# Shaping a minibinder against a DUF4920 protein

The starting design, an 87-residue minibinder, sits against a DUF4920 domain-containing protein from Bacteroidota. Its second helix lies across the target's loops, its third meets an acidic region, and its first helix and a strand add flanking contacts. All structures and binding outcomes here are computed predictions, not experimental measurements.

Target sequence: MKKSLFLCFAVAVFASCGDAKKENADPTKPEAPKVDTTLSYFGDTISTDGAVPVAEVMGKMRGLDSLAMKVTGTINGVCQKKGCWMEMDLGNEQSMRVTFKDYAFFVPKDASGKTVYIDGFAYLDTTSVAELRHYAEDAGESKAEIEKITEPEIELSFEARGVIIKK

Starting binder: MDKRFIEELVDEIYERLKNGKGEVIIPPFPKELLKDLNEDFFIAALYQGMKDNKEMRYYFRLLLRKGEELDIEFKDNKLHVRIVKIR

Each variant is compared with the parent sequence, the best binder up to that point.

## The central helices and their flanks

What does K3L+A45S+Q48P+R57K do? Binder Lys3, Ala45 and Gln48 touch target Tyr103, Gln48 also hydrogen-bonds to the target backbone, and Arg57 pairs with target Asp125 and Glu155. The variant scores far below the parent sequence, with no reliable placement. Proline may disrupt the second helix, though its effect is not isolated.

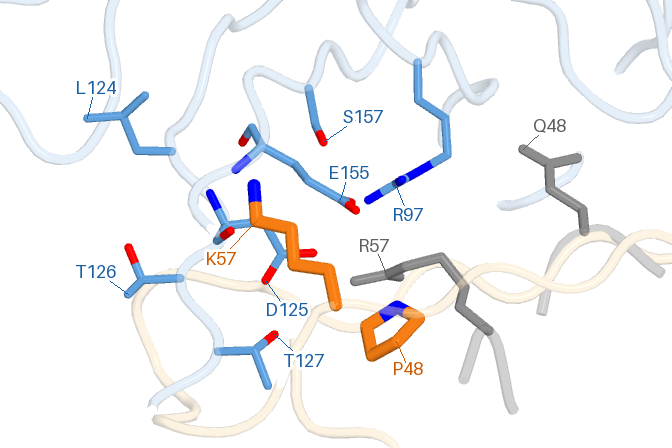
Q48P+R57K laid onto the parent's pose near target Arg97, Asp125 and Glu155, with old side chains gray, new ones orange and target residues blue. Each close-up shows one of several predicted models, with close polar atoms joined by dashes; only those that persist from model to model count as bonds in the text.

How does K3N+A44E+K51R+R61V fare? Binder Lys3 and Arg61 pair with target Glu159 and Glu153; Ala44 rests on target Lys82 and Phe106, and Lys51 on Trp85 and Arg97. The set is computed to be highly unfavorable, and the pose becomes uncertain. Removing two salt bridges and putting a charge beside Phe106 could both contribute.

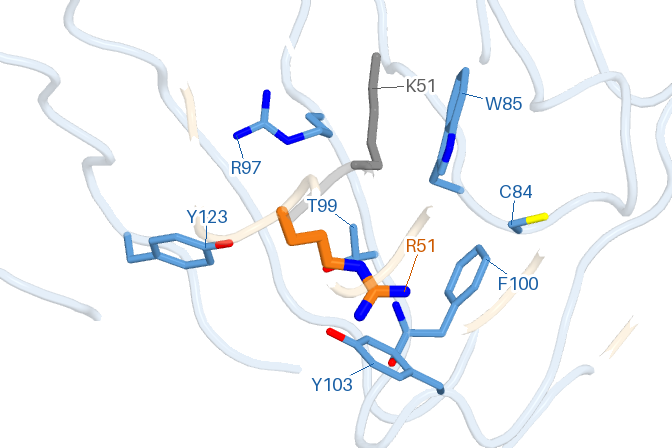
K51R laid onto the parent's pose near target Trp85 and Arg97.

What about I6M+G49R? Binder Ile6 lies against target Tyr103, which Gly49 only grazes. The modelled interface deteriorates sharply. The binder shifts, neither new residue holds a contact, and its Lys18 loses target Asp138. Arginine may need more room than the glycine site offers.

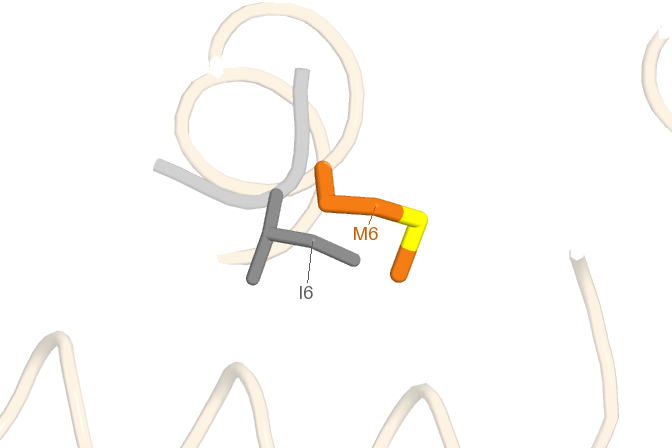
I6M with the old binder laid onto the new pose and no target residue close enough to draw.

What follows from K51Q+K54A? Binder Lys51 leans on target Trp85 and Arg97, while Lys54 bonds to target Asp125, Glu131 and the Thr126 backbone. The pair comes out far behind in the prediction, without a settled pose. Alanine cannot make Lys54's polar links, a plausible cause.

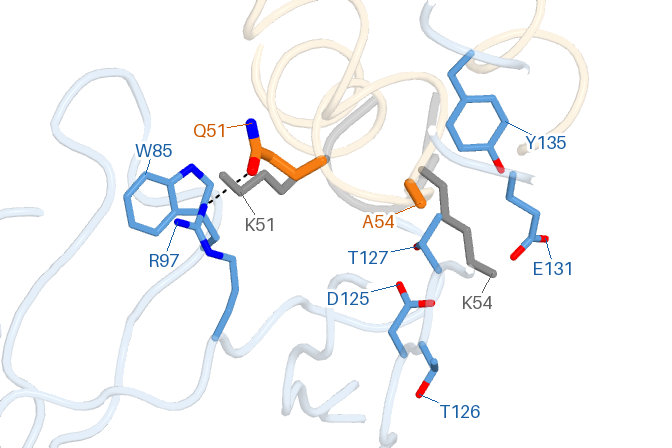
K51Q+K54A near target Trp85, Arg97, Asp125 and Glu131.

How does K3V+Y58R compare? Binder Lys3 pairs with target Glu159, and Tyr58 nestles among target Leu132, Tyr135, Ala136 and Glu141. This variant scores below the parent sequence. Val3 touches target Asp102 and Tyr103, while Arg58 keeps Tyr135 and pairs with Glu141 and Glu153. The new salt bridges apparently do not repay the lost ring packing and charge pairs.

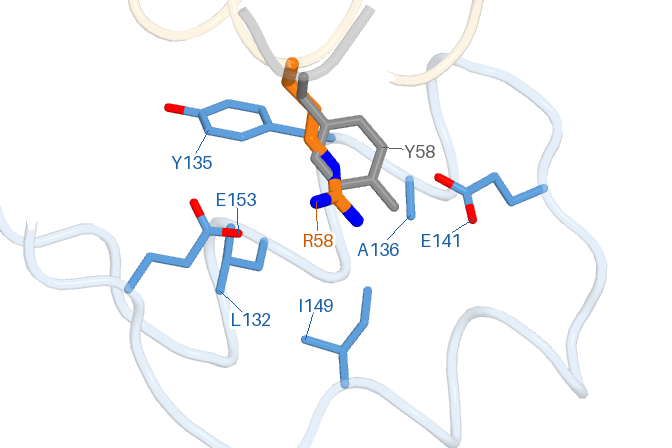
Y58R among target Leu132, Tyr135, Glu141 and Glu153.

What happens with K18Y+Q48H+K54T+R65K? The binder's three basic residues pair with target Asp138, Asp125, Glu131 and Glu141, and its Gln48 bonds to the backbone of target Cys84 and Phe100. The mutations are predicted to destabilize the complex greatly, and no dependable pose emerges. Giving up several salt bridges together may be responsible.

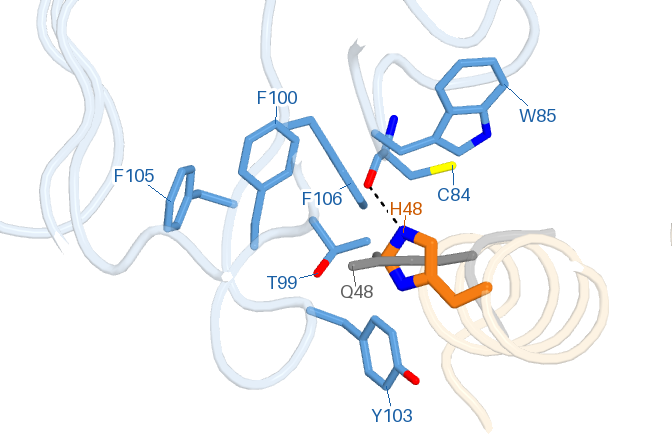
Q48H beside target Cys84, Phe100 and Tyr103.

## Around the target's Lys81 and Lys82 loop

Where does D40Q+F41W+A44V+E55L land? Binder Asp40 pairs with target Lys82, Phe41 and Ala44 share target Phe106, and Glu55 lies on target Tyr135. It scores far below the parent sequence, its placement unresolved. Two larger side chains may crowd the surface around Phe106.

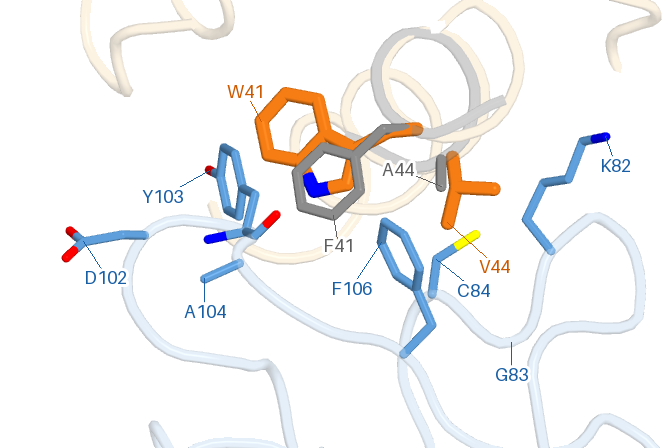
F41W+A44V laid onto the parent's pose near target Lys82, Ala104 and Phe106.

What is the effect of L9Q+I43V? Binder Leu9 has no lasting target contact, and Ile43 rests against target Lys82. The modelled interface improves, and both mutations enter the parent sequence. Val43 still meets Lys82, Gln9 stays off the interface, and binder Lys54 now packs against target Asp125 without a salt bridge. These contacts do not explain the gain.

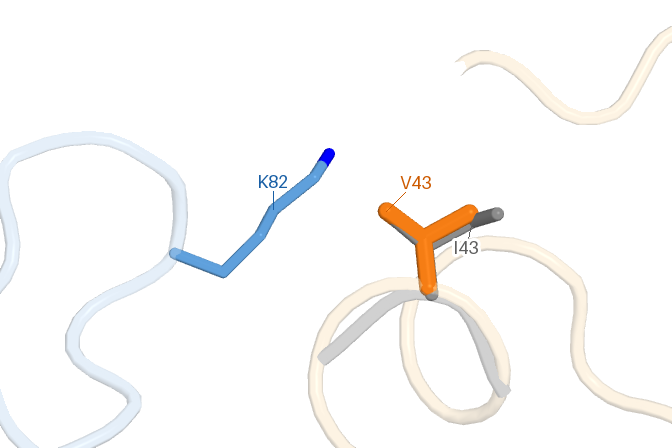
I43V beside target Lys82.

How does V43Q+K51P+E69D turn out? Binder Val43 touches target Lys82, Lys51 meets target Trp85, Glu87 and Arg97, and Glu69 pairs with target Lys81. The combination is computed to be very unfavorable and leaves the pose in doubt. Proline within the second helix is a likely contributor.

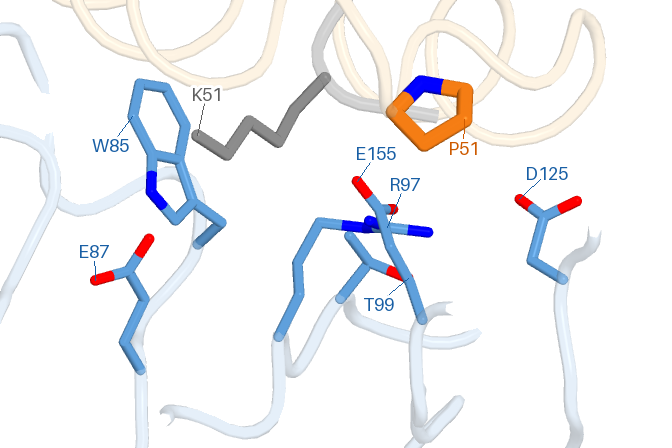
K51P laid onto the parent's pose near target Trp85, Glu87 and Arg97.

And Y47E+R57H? Binder Tyr47 covers target Lys81, Lys82 and Cys84, while Arg57 bridges target Asp125 and Glu155. The variant falls far behind in the prediction, with no clear docking position. Glutamate probably cannot replace the ring's broad surface, and mostly neutral histidine is a poor partner for acids.

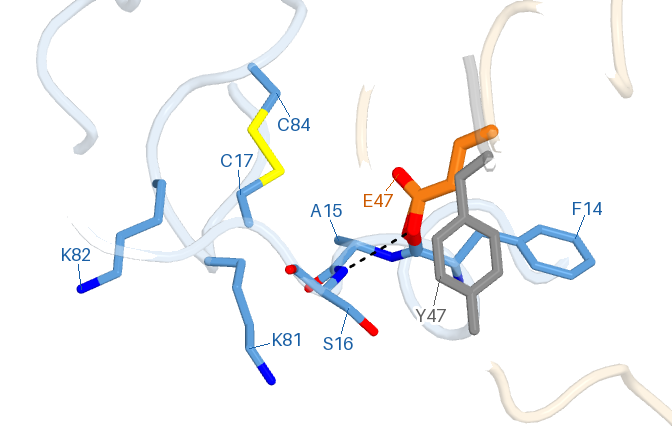
Y47E near target Lys81, Lys82 and Cys84.

What comes of A44M+G49M? Binder Ala44 sits against target Lys82 and Phe106, and Gly49 skims target Tyr103. The modelled interface deteriorates greatly. Met44 reaches target Cys84, Tyr103 and Phe106, and Met49 finds no steady partner, while binder Ile6, Phe41 and Tyr47 lose contacts. The added bulk seems to displace neighboring packing.

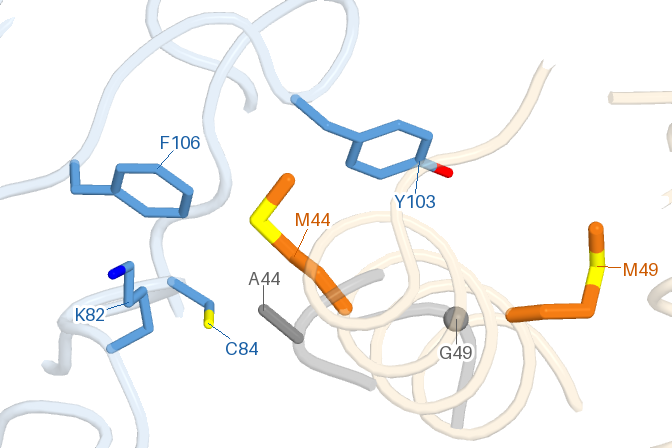
A44M+G49M near target Lys82, Cys84, Tyr103 and Phe106.

How does Y14M+D40S+L70F perform? Binder Tyr14 brushes target Asp138 and Ala139, Asp40 pairs with target Lys82, and Leu70 just reaches target Lys81. It scores below the parent sequence. Met14 holds no contact, Phe70 stays marginal, and Ser40 hydrogen-bonds to Lys82, perhaps a weaker link than the salt bridge.

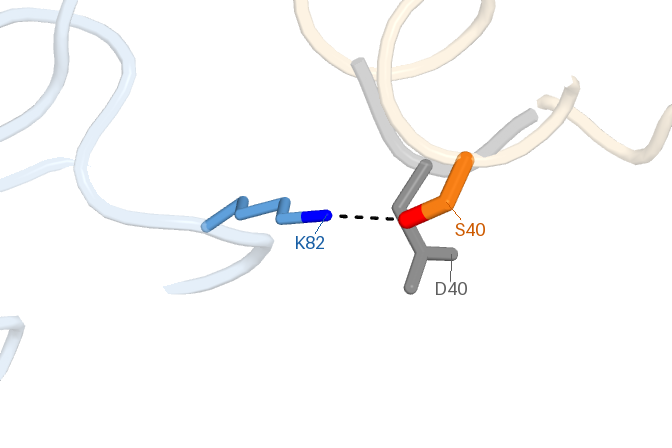
D40S beside target Lys82.

## The target's acidic helix

What does K54R+E69I+D71A bring? Binder Lys54 engages target Asp125, Thr126, Glu131 and Tyr135, while Glu69 and Asp71 both pair with target Lys81. The set is predicted to destabilize the complex severely, and its geometry is unreliable. Removing both acids may be the cause, although arginine could also fit poorly.

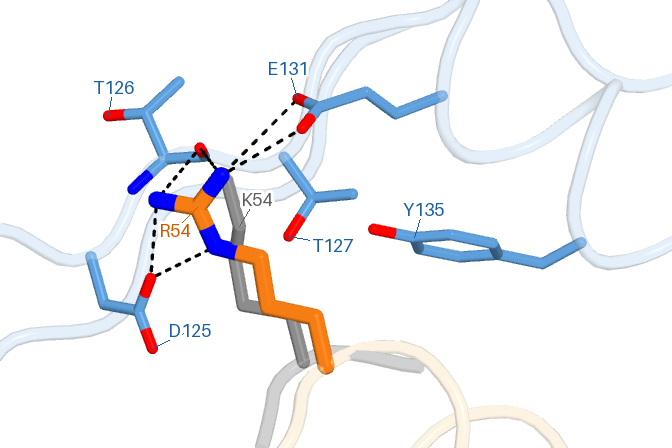
K54R near target Asp125, Thr126, Glu131 and Tyr135.

How about I6V+L37R+E55K+L62V? Binder Ile6 touches target Tyr103, Leu37 has no regular partner, Glu55 lies on target Tyr135 near Asp138, and Leu62 meets target Glu141. This variant comes out ahead in the prediction, and all four mutations carry forward. Val6 and Lys55 keep their packing partners, Arg37 grazes target Ala104, and Val62 adds target Ala139. Binder Tyr14 gains a hydrogen bond to Asp138, though Asp40 loses its salt bridge. Relief of repulsion near Asp138 may help, but the earlier set containing E55L also removed that charge and scored far lower, so the accompanying mutations matter.

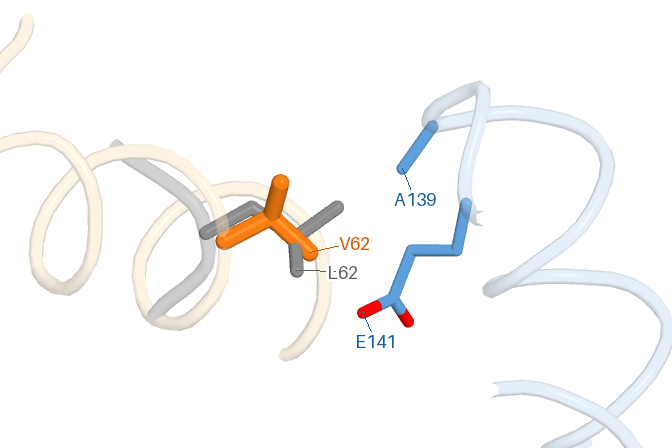
L62V beside target Ala139 and Glu141.

## The surface around target Trp85 and Tyr103

What results from F42A+Q48G+K51A? Binder Phe42 makes no stable target contact, Gln48 bonds to the backbone of target Cys84 and Phe100, and Lys51 lies on target Trp85 and Arg97. The trio is computed to be favorable and joins the parent sequence. Gly48 makes only faint contact, while Ala51 keeps Trp85 and hydrogen-bonds to Arg97 through its backbone. Binder Asp40 regains target Lys82. Smaller residues may let the helix settle more comfortably, though none can be credited alone.

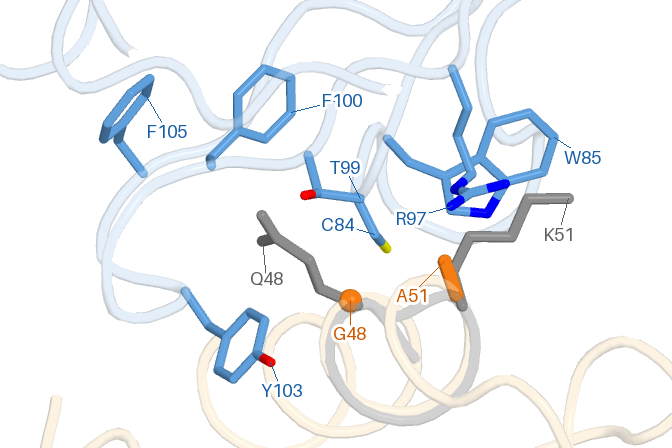
Q48G+K51A near target Cys84, Trp85, Arg97 and Tyr103.

Where does P28L+G48Q+R65E lead? Binder Pro28 has no persistent target contact, Gly48 lightly touches target Cys84 and Tyr103, and Arg65 pairs with target Glu141. The modelled interface deteriorates. Gln48 packs against target Cys84, Phe100 and Tyr103 without its former hydrogen bonds, and Glu65 faces the like charge of Glu141. That repulsion is a reasonable explanation, so glutamine's own effect remains open.

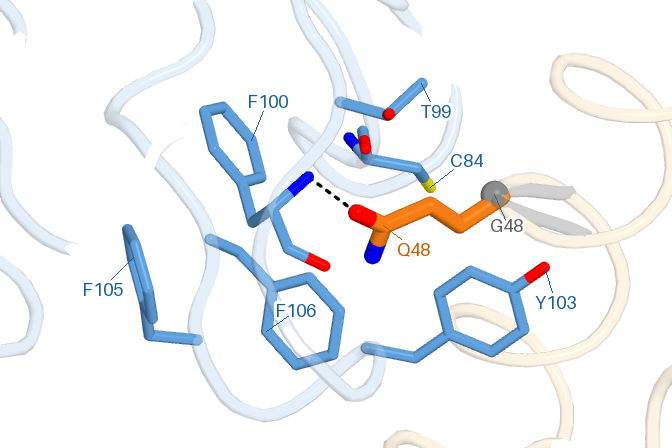
G48Q near target Cys84, Phe100 and Tyr103.

What does M1V+N77G do? Binder Met1 grazes target Asp102, Tyr103 and Ala104, and Asn77 lacks a steady partner. The variant scores about level with the parent sequence, which is retained. Val1 and Gly77 remain just as peripheral, probably why little changes.

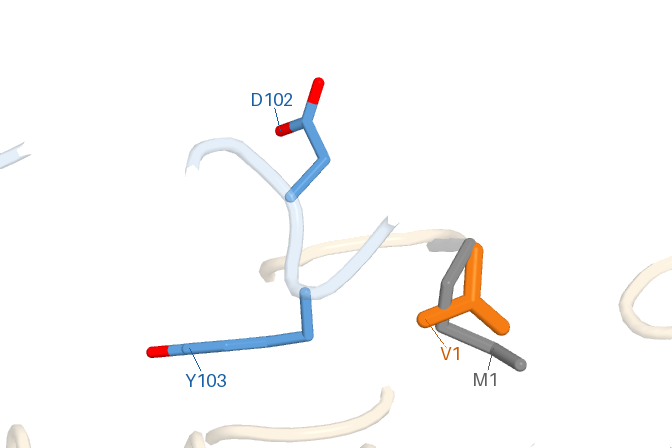
M1V beside target Asp102 and Tyr103.

## The whole interface

The best design carries I6V+L9Q+L37R+F42A+I43V+Q48G+K51A+E55K+L62V. It scores far above the start, and its interface is predicted with confidence.

Final binder: MDKRFVEEQVDEIYERLKNGKGEVIIPPFPKELLKDRNEDFAVAALYGGMADNKKMRYYFRVLLRKGEELDIEFKDNKLHVRIVKIR

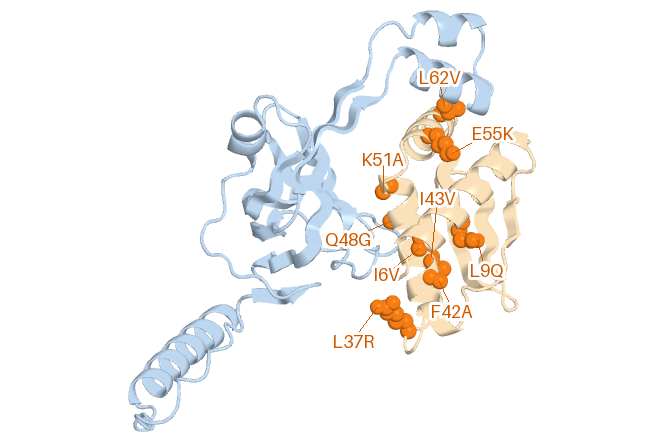
The final complex, with the target pale blue, the binder pale orange and side chains that differ from the start as orange spheres.

Against the target's loops, the predictions favor a second helix with aromatic Phe41 and Tyr47, small residues at 44, 48, 49 and 51, and Asp52 hydrogen-bonding to target Thr99 and Tyr103. Acids at binder positions 40, 69 and 71 complement target Lys81 and Lys82.

Facing the target's acids, they favor basic binder residues at 3, 18, 54, 55, 57, 61 and 65, with Tyr58 and compact Val62 supplying packing. They disfavor proline in the second helix, bulk at 44 or 49, loss of the rings at 47 and 58, and an acid facing target Glu141. Because every variant combines mutations, each preference at a single position remains an inference.